# Side-chain replacements in a minibinder against a NUDIX protein

The target was a predicted NTP pyrophosphohydrolase of the NUDIX family, from Hyphomicrobiales.

Target sequence: MFEMLYERWLDRSMLRSESPSVVQSGAMPYTVVDGEVVFLLITSRRSGRWIFPKGAPMEGLTPWQTAKQEALEEAGVVGEVETMPIGSYRTVKRGLRTRVVEVEVYPLKVTEQHEEWQESGQRYRHWAILPEVKRLITDKPIAELAVRLEQKVRGRLSADRSRTAADGQAARAPRSK

Starting binder: MRRDFFGISKRELLELYEEARRASKNRSQLFAIEALREMIDNLDIFGDDNDTYEFLFRVLARVLAER

All structures and changes in binding described here were predicted by computation rather than measured.

## D49R and D51M

The binder's loop residue D49 formed a salt bridge with target R135 but lay near the like-charged E132, while D51, in helix 3, rested against target P131. Replacing both was computed to be unfavorable.

M51 still touched P131. R49 paired with E132 but now faced the positive R135, and binder D48 lost its backbone hydrogen bond to that arginine. The charge reversal probably traded one repulsion for another.

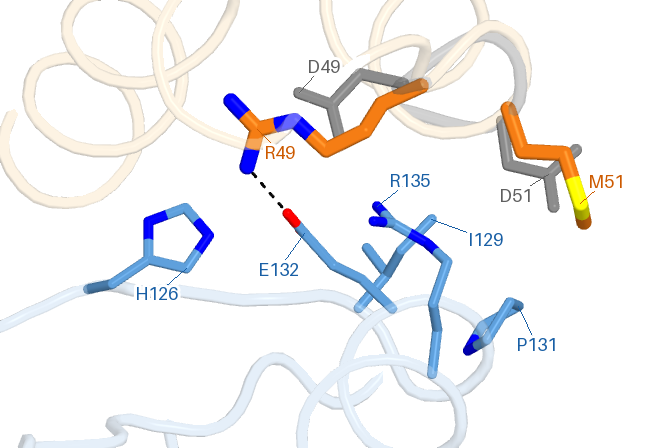
D49R and D51M near target P131, E132 and R135, with old side chains gray, new ones orange and target residues blue. These views use one predicted model apiece and draw its polar contacts as dashes; a bond that most other predictions lack is treated as absent in the text.

## E38Y and R58M

In helix 2, binder E38 hydrogen-bonded to target Q113, paired with R125 and lay against W127. In helix 3, R58 formed a salt bridge with target E36. This variant was computed to be strongly unfavorable.

It could not be placed reliably on the target. Removing two salt bridges may have contributed, but neither replacement was tested alone.

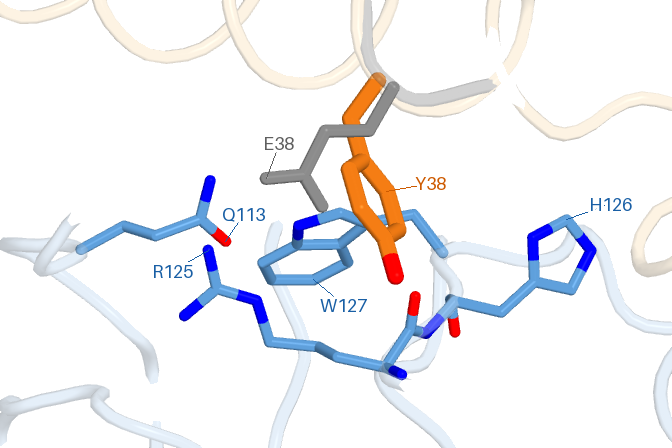
E38Y, laid onto the baseline's pose, near target Q113, R125 and W127.

## R27P and S28E

Neither R27 nor S28, in binder helix 2, had a lasting contact with the target. Their replacement was computed to be favorable, and the variant became the baseline.

E28 formed a salt bridge with target K109, and binder F31 gained contact with target W127. P27 made no consistent contact, though proline can suit the start of a helix. Either the charge pair or a steadier helix could have helped.

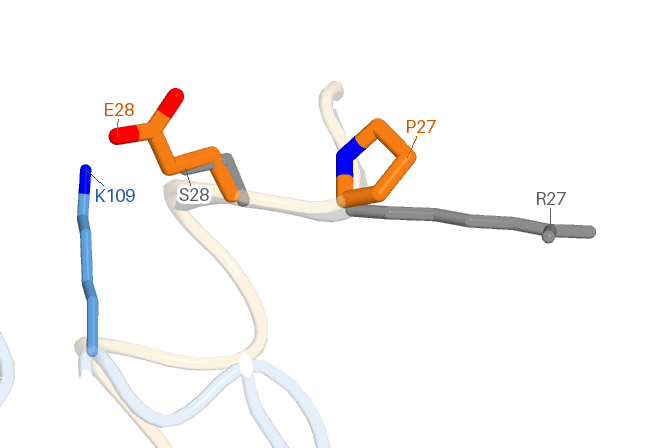
R27P and S28E with target K109.

## E38N and V59A

Binder E38 engaged target Q113, R125 and W127, while V59, in helix 3, sat against target V33 and D34. The two shorter side chains were computed to be favorable, and both were carried forward.

N38 stayed against W127 and hydrogen-bonded to the backbone of R125 and W127, whereas A59 only grazed its neighbors. An amide both donates and accepts hydrogen bonds, which plausibly suited this exposed backbone.

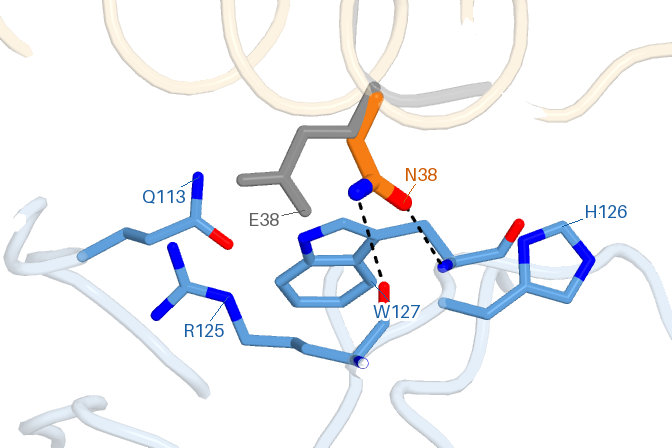
E38N beside target Q113, R125 and W127.

## F55E and R62E

In binder helix 3, F55 nestled among target V33, E36, V38 and I129, and R62 formed a salt bridge with target D34. Introducing two glutamates was computed to be highly unfavorable.

No dependable binding arrangement emerged. Both replacements would bring negative charge toward target acids, and one also removed a hydrophobic ring, so either could have been responsible.

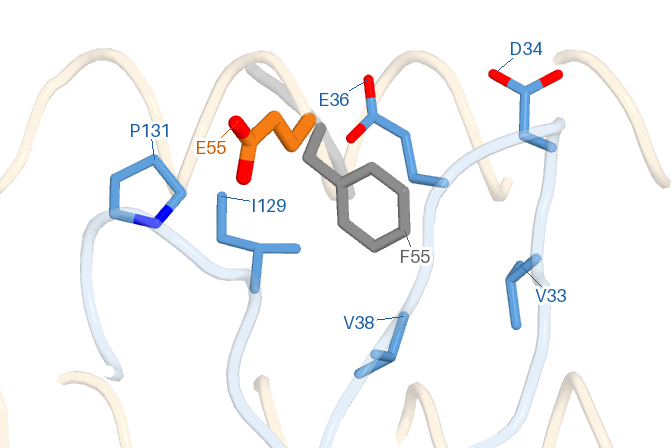
F55E, superimposed on the baseline's pose, near target V33, E36, V38 and I129.

## F55Y and A59M

Binder F55 occupied that largely hydrophobic patch, while A59 made only glancing contact with target V33 and D34. Enlarging both was computed to be strongly unfavorable.

Y55 kept target E36 and I129 but lost V33 and V38. M59 leaned on target E36, and binder M39 lost target V38. The added bulk may have disrupted a close fit.

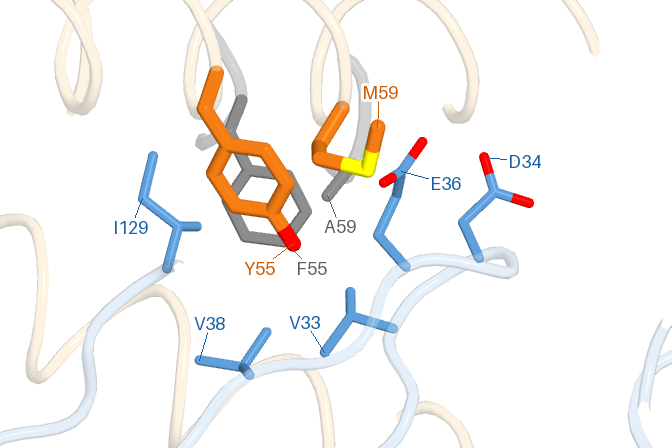
F55Y and A59M with target V33, E36, V38 and I129.

## F55K

Here only binder F55 changed, giving up the ring that touched target V33, E36, V38 and I129. Lysine was computed to be very unfavorable.

The complex could no longer be modelled with confidence. This single replacement isolated the importance of position 55, where a possible charge pair with E36 apparently could not substitute for hydrophobic packing.

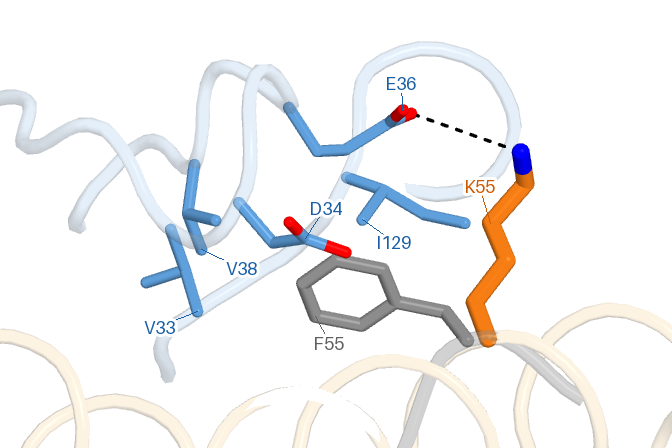
F55K near target V33, E36, V38 and I129.

## D48E

The binder's loop residue D48 made a backbone hydrogen bond to target R135. Lengthening its side chain was computed to be neutral, and the baseline kept D48.

E48 made the same bond, as might be expected of a main-chain interaction.

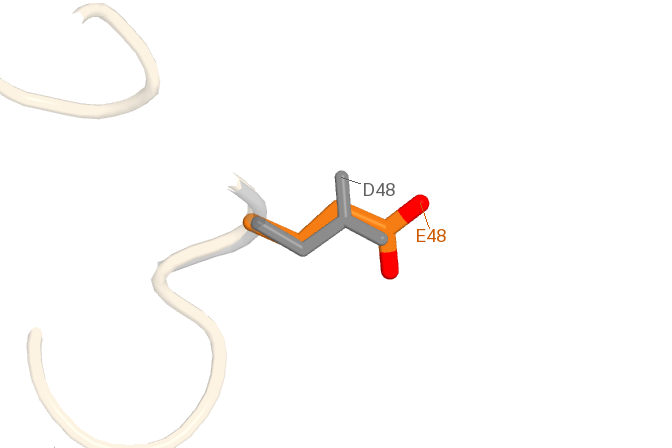
D48E, with no target residue near enough to be drawn.

## N42L and F55H

N42, in binder helix 2, touched and hydrogen-bonded to target H126, while F55 covered the patch around target V33 and I129. Together, the replacements were computed to be strongly unfavorable.

The binder's placement became uncertain. Leucine's side chain cannot hydrogen-bond, and histidine is smaller and more polar than phenylalanine, so both sites may have suffered.

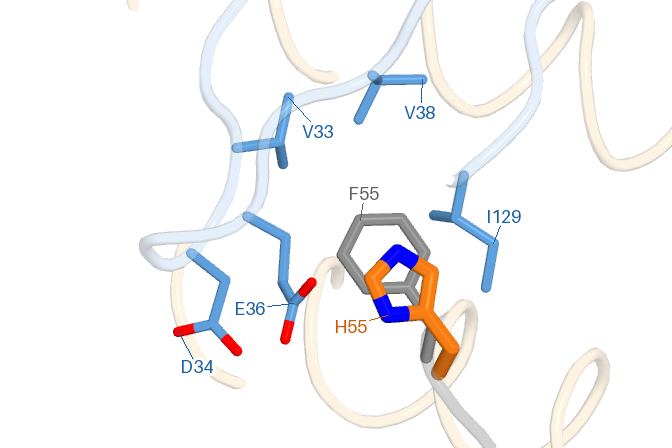
F55H, laid onto the baseline's pose, near target V33, V38 and I129.

## L36K and N42R

Along binder helix 2, L36 contacted target V33 and N42 bonded to target H126. Two long, positive side chains were computed to be highly unfavorable here.

The prediction gave no trustworthy complex. Lysine probably suited the valine poorly, and arginine may have been crowded or repelled near target R125, but their effects could not be separated.

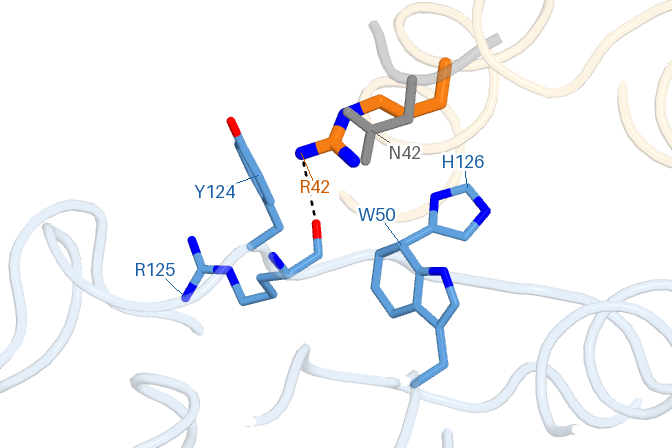
N42R near target W50, Y124, R125 and H126.

## R58P

In the baseline, binder R58 formed salt bridges with both D34 and E36 of the target. Proline was computed to be unfavorable.

P58 merely brushed D34, and binder M39 lost target V38. New contacts elsewhere, including a salt bridge from binder D51 to target R135, did not compensate. The lost charge pairs and proline's strain on helix 3 were both plausible causes.

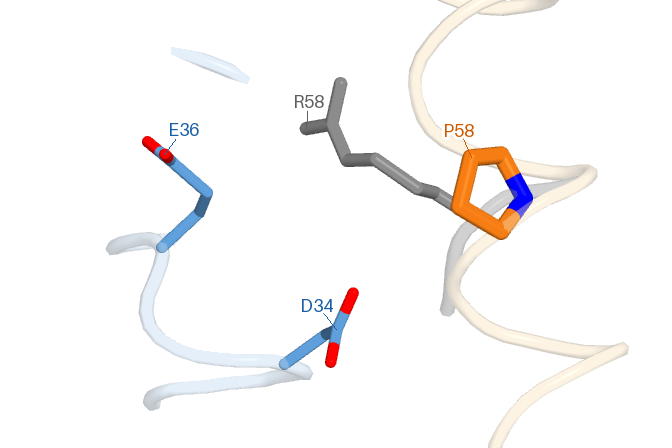
R58P opposite target D34 and E36.

## N38L and F55Y

Binder N38 bonded to the backbone of target R125 and W127, and F55 lay among target V33, E36, V38 and I129. This combination was computed to be very unfavorable.

L38 still touched W127 but made neither hydrogen bond. Y55 exchanged packing on V33 for a hydrogen bond to its backbone, and binder F31 lost target Q113. Both variants containing Y55 fared badly, suggesting a poor fit for the hydroxyl, although each carried a second replacement.

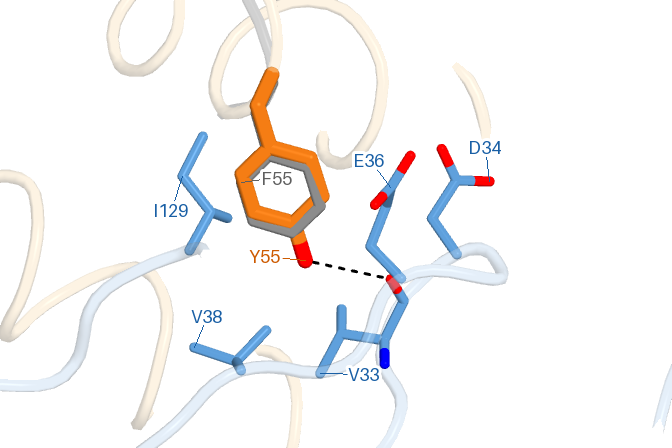
F55Y among target V33, E36, V38 and I129.

## D49S and R67N

Binder D49 paired with target R135 close to E132, while the terminal R67 had no persistent partner. The variant was computed to be roughly neutral and was not retained.

S49 hydrogen-bonded to R135, N67 remained unengaged, and binder M39 lost target V38. Relief of the repulsion from E132 may have offset the lost salt bridge.

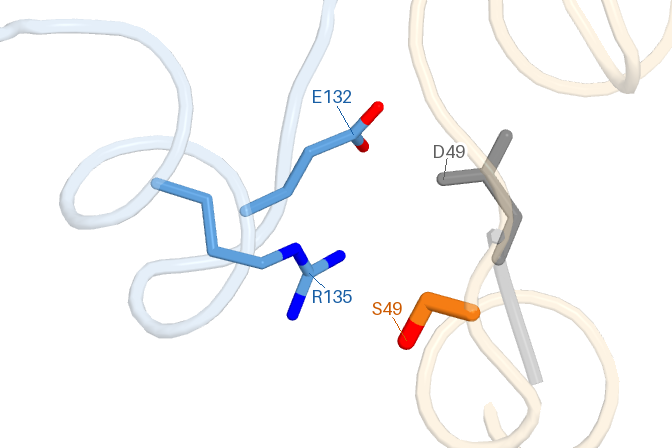
D49S beside target E132 and R135.

## A59V

Binder A59 scarcely reached target V33 and D34. Restoring the original valine was computed to make little difference, so alanine stayed.

V59 regained both contacts, while binder F31 lost target Q113. This reversal suggested that the earlier gain from E38N and V59A came mainly from the asparagine.

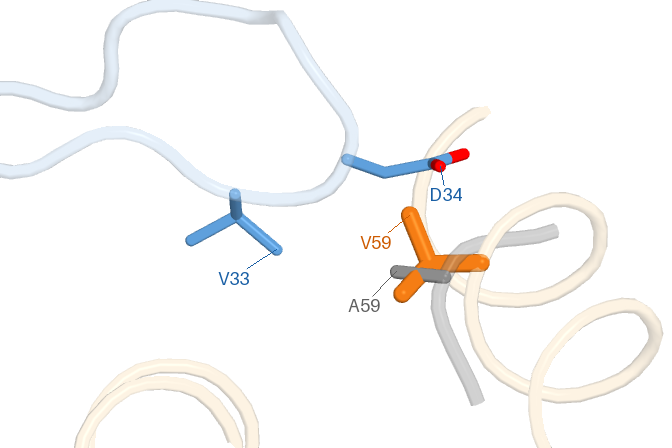
A59V beside target V33 and D34.

## A35I

The small A35, in binder helix 2, touched target W127. Isoleucine was computed to be strongly favorable and entered the baseline.

I35 packed against both T31 and W127 of the target, contacts that binder F31 gave up. Binder E34 and N38 gained hydrogen bonds to target Q113, although N38 lost its bond to the target R125 backbone. The larger hydrophobic side chain probably filled space that alanine had left empty.

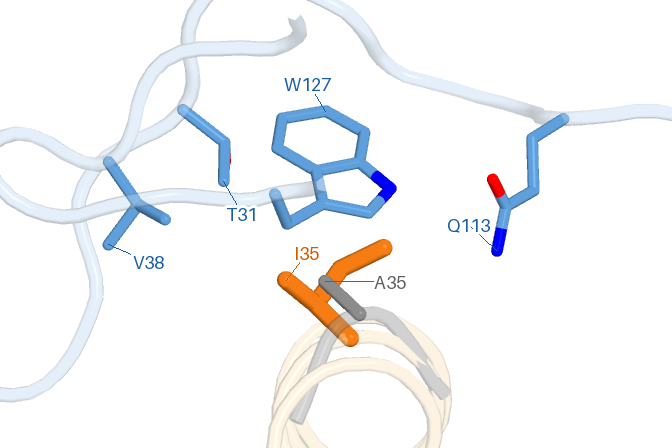
A35I among target T31, V38, Q113 and W127.

## N42Q

Binder N42 lay against target H126 and hydrogen-bonded to it. The longer amide was computed to be neutral, leaving the baseline unchanged.

Q42 preserved those contacts and added a hydrogen bond to the target R125 backbone, while binder F46 reached target Y124. The contacts did not explain the lack of benefit.

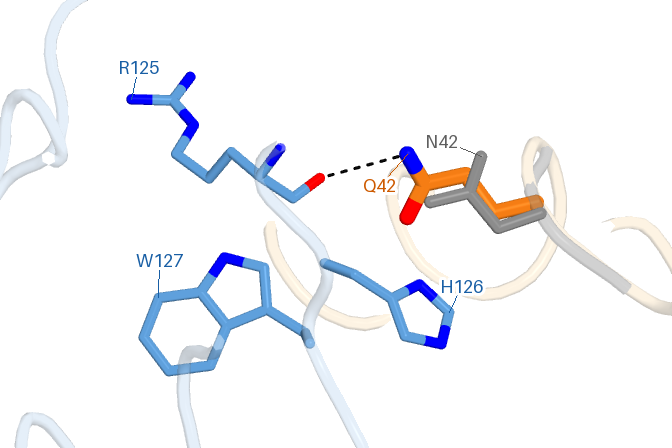
N42Q beside target R125, H126 and W127.

## The final design: R27P, S28E, A35I, E38N and V59A

The best design was the variant that introduced A35I, and its binding was computed to be far more favorable than that of the starting binder.

Final binder: MRRDFFGISKRELLELYEEARRASKNPEQLFAIEILRNMIDNLDIFGDDNDTYEFLFRALARVLAER

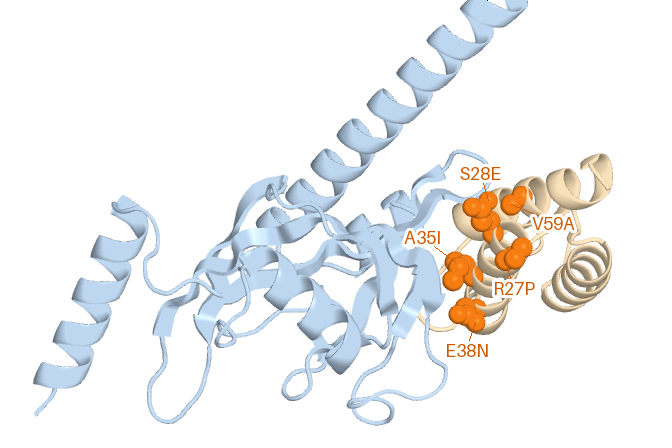
The final complex, with the target pale blue, the binder pale orange and side chains that differ from the start as orange spheres.

## What the predictions favored

The predictions favored hydrophobic side chains at two binder positions: isoleucine at 35, against target T31 and W127, and phenylalanine at 55, against target V33, V38 and I129. Binder F31, L36 and M39 supplied surrounding packing.

Among polar binder residues, they favored asparagine at 38, near target Q113 and W127, and accepted either amide at 42, beside target H126. The best design kept arginines at 58 and 62 facing the target's acidic D34 and E36 region, and carried P27 with E28, a pair tested only together. Binder positions 48, 49 and 59 tolerated modest replacements.

The predictions argued against charge at binder position 55 and proline at 58. Less certainly, because the replacements came in pairs, they also disfavored polar rings at 55, leucine or tyrosine at 38, loss of the amide at 42, positive charge at 36 or 49, and an acid at 62.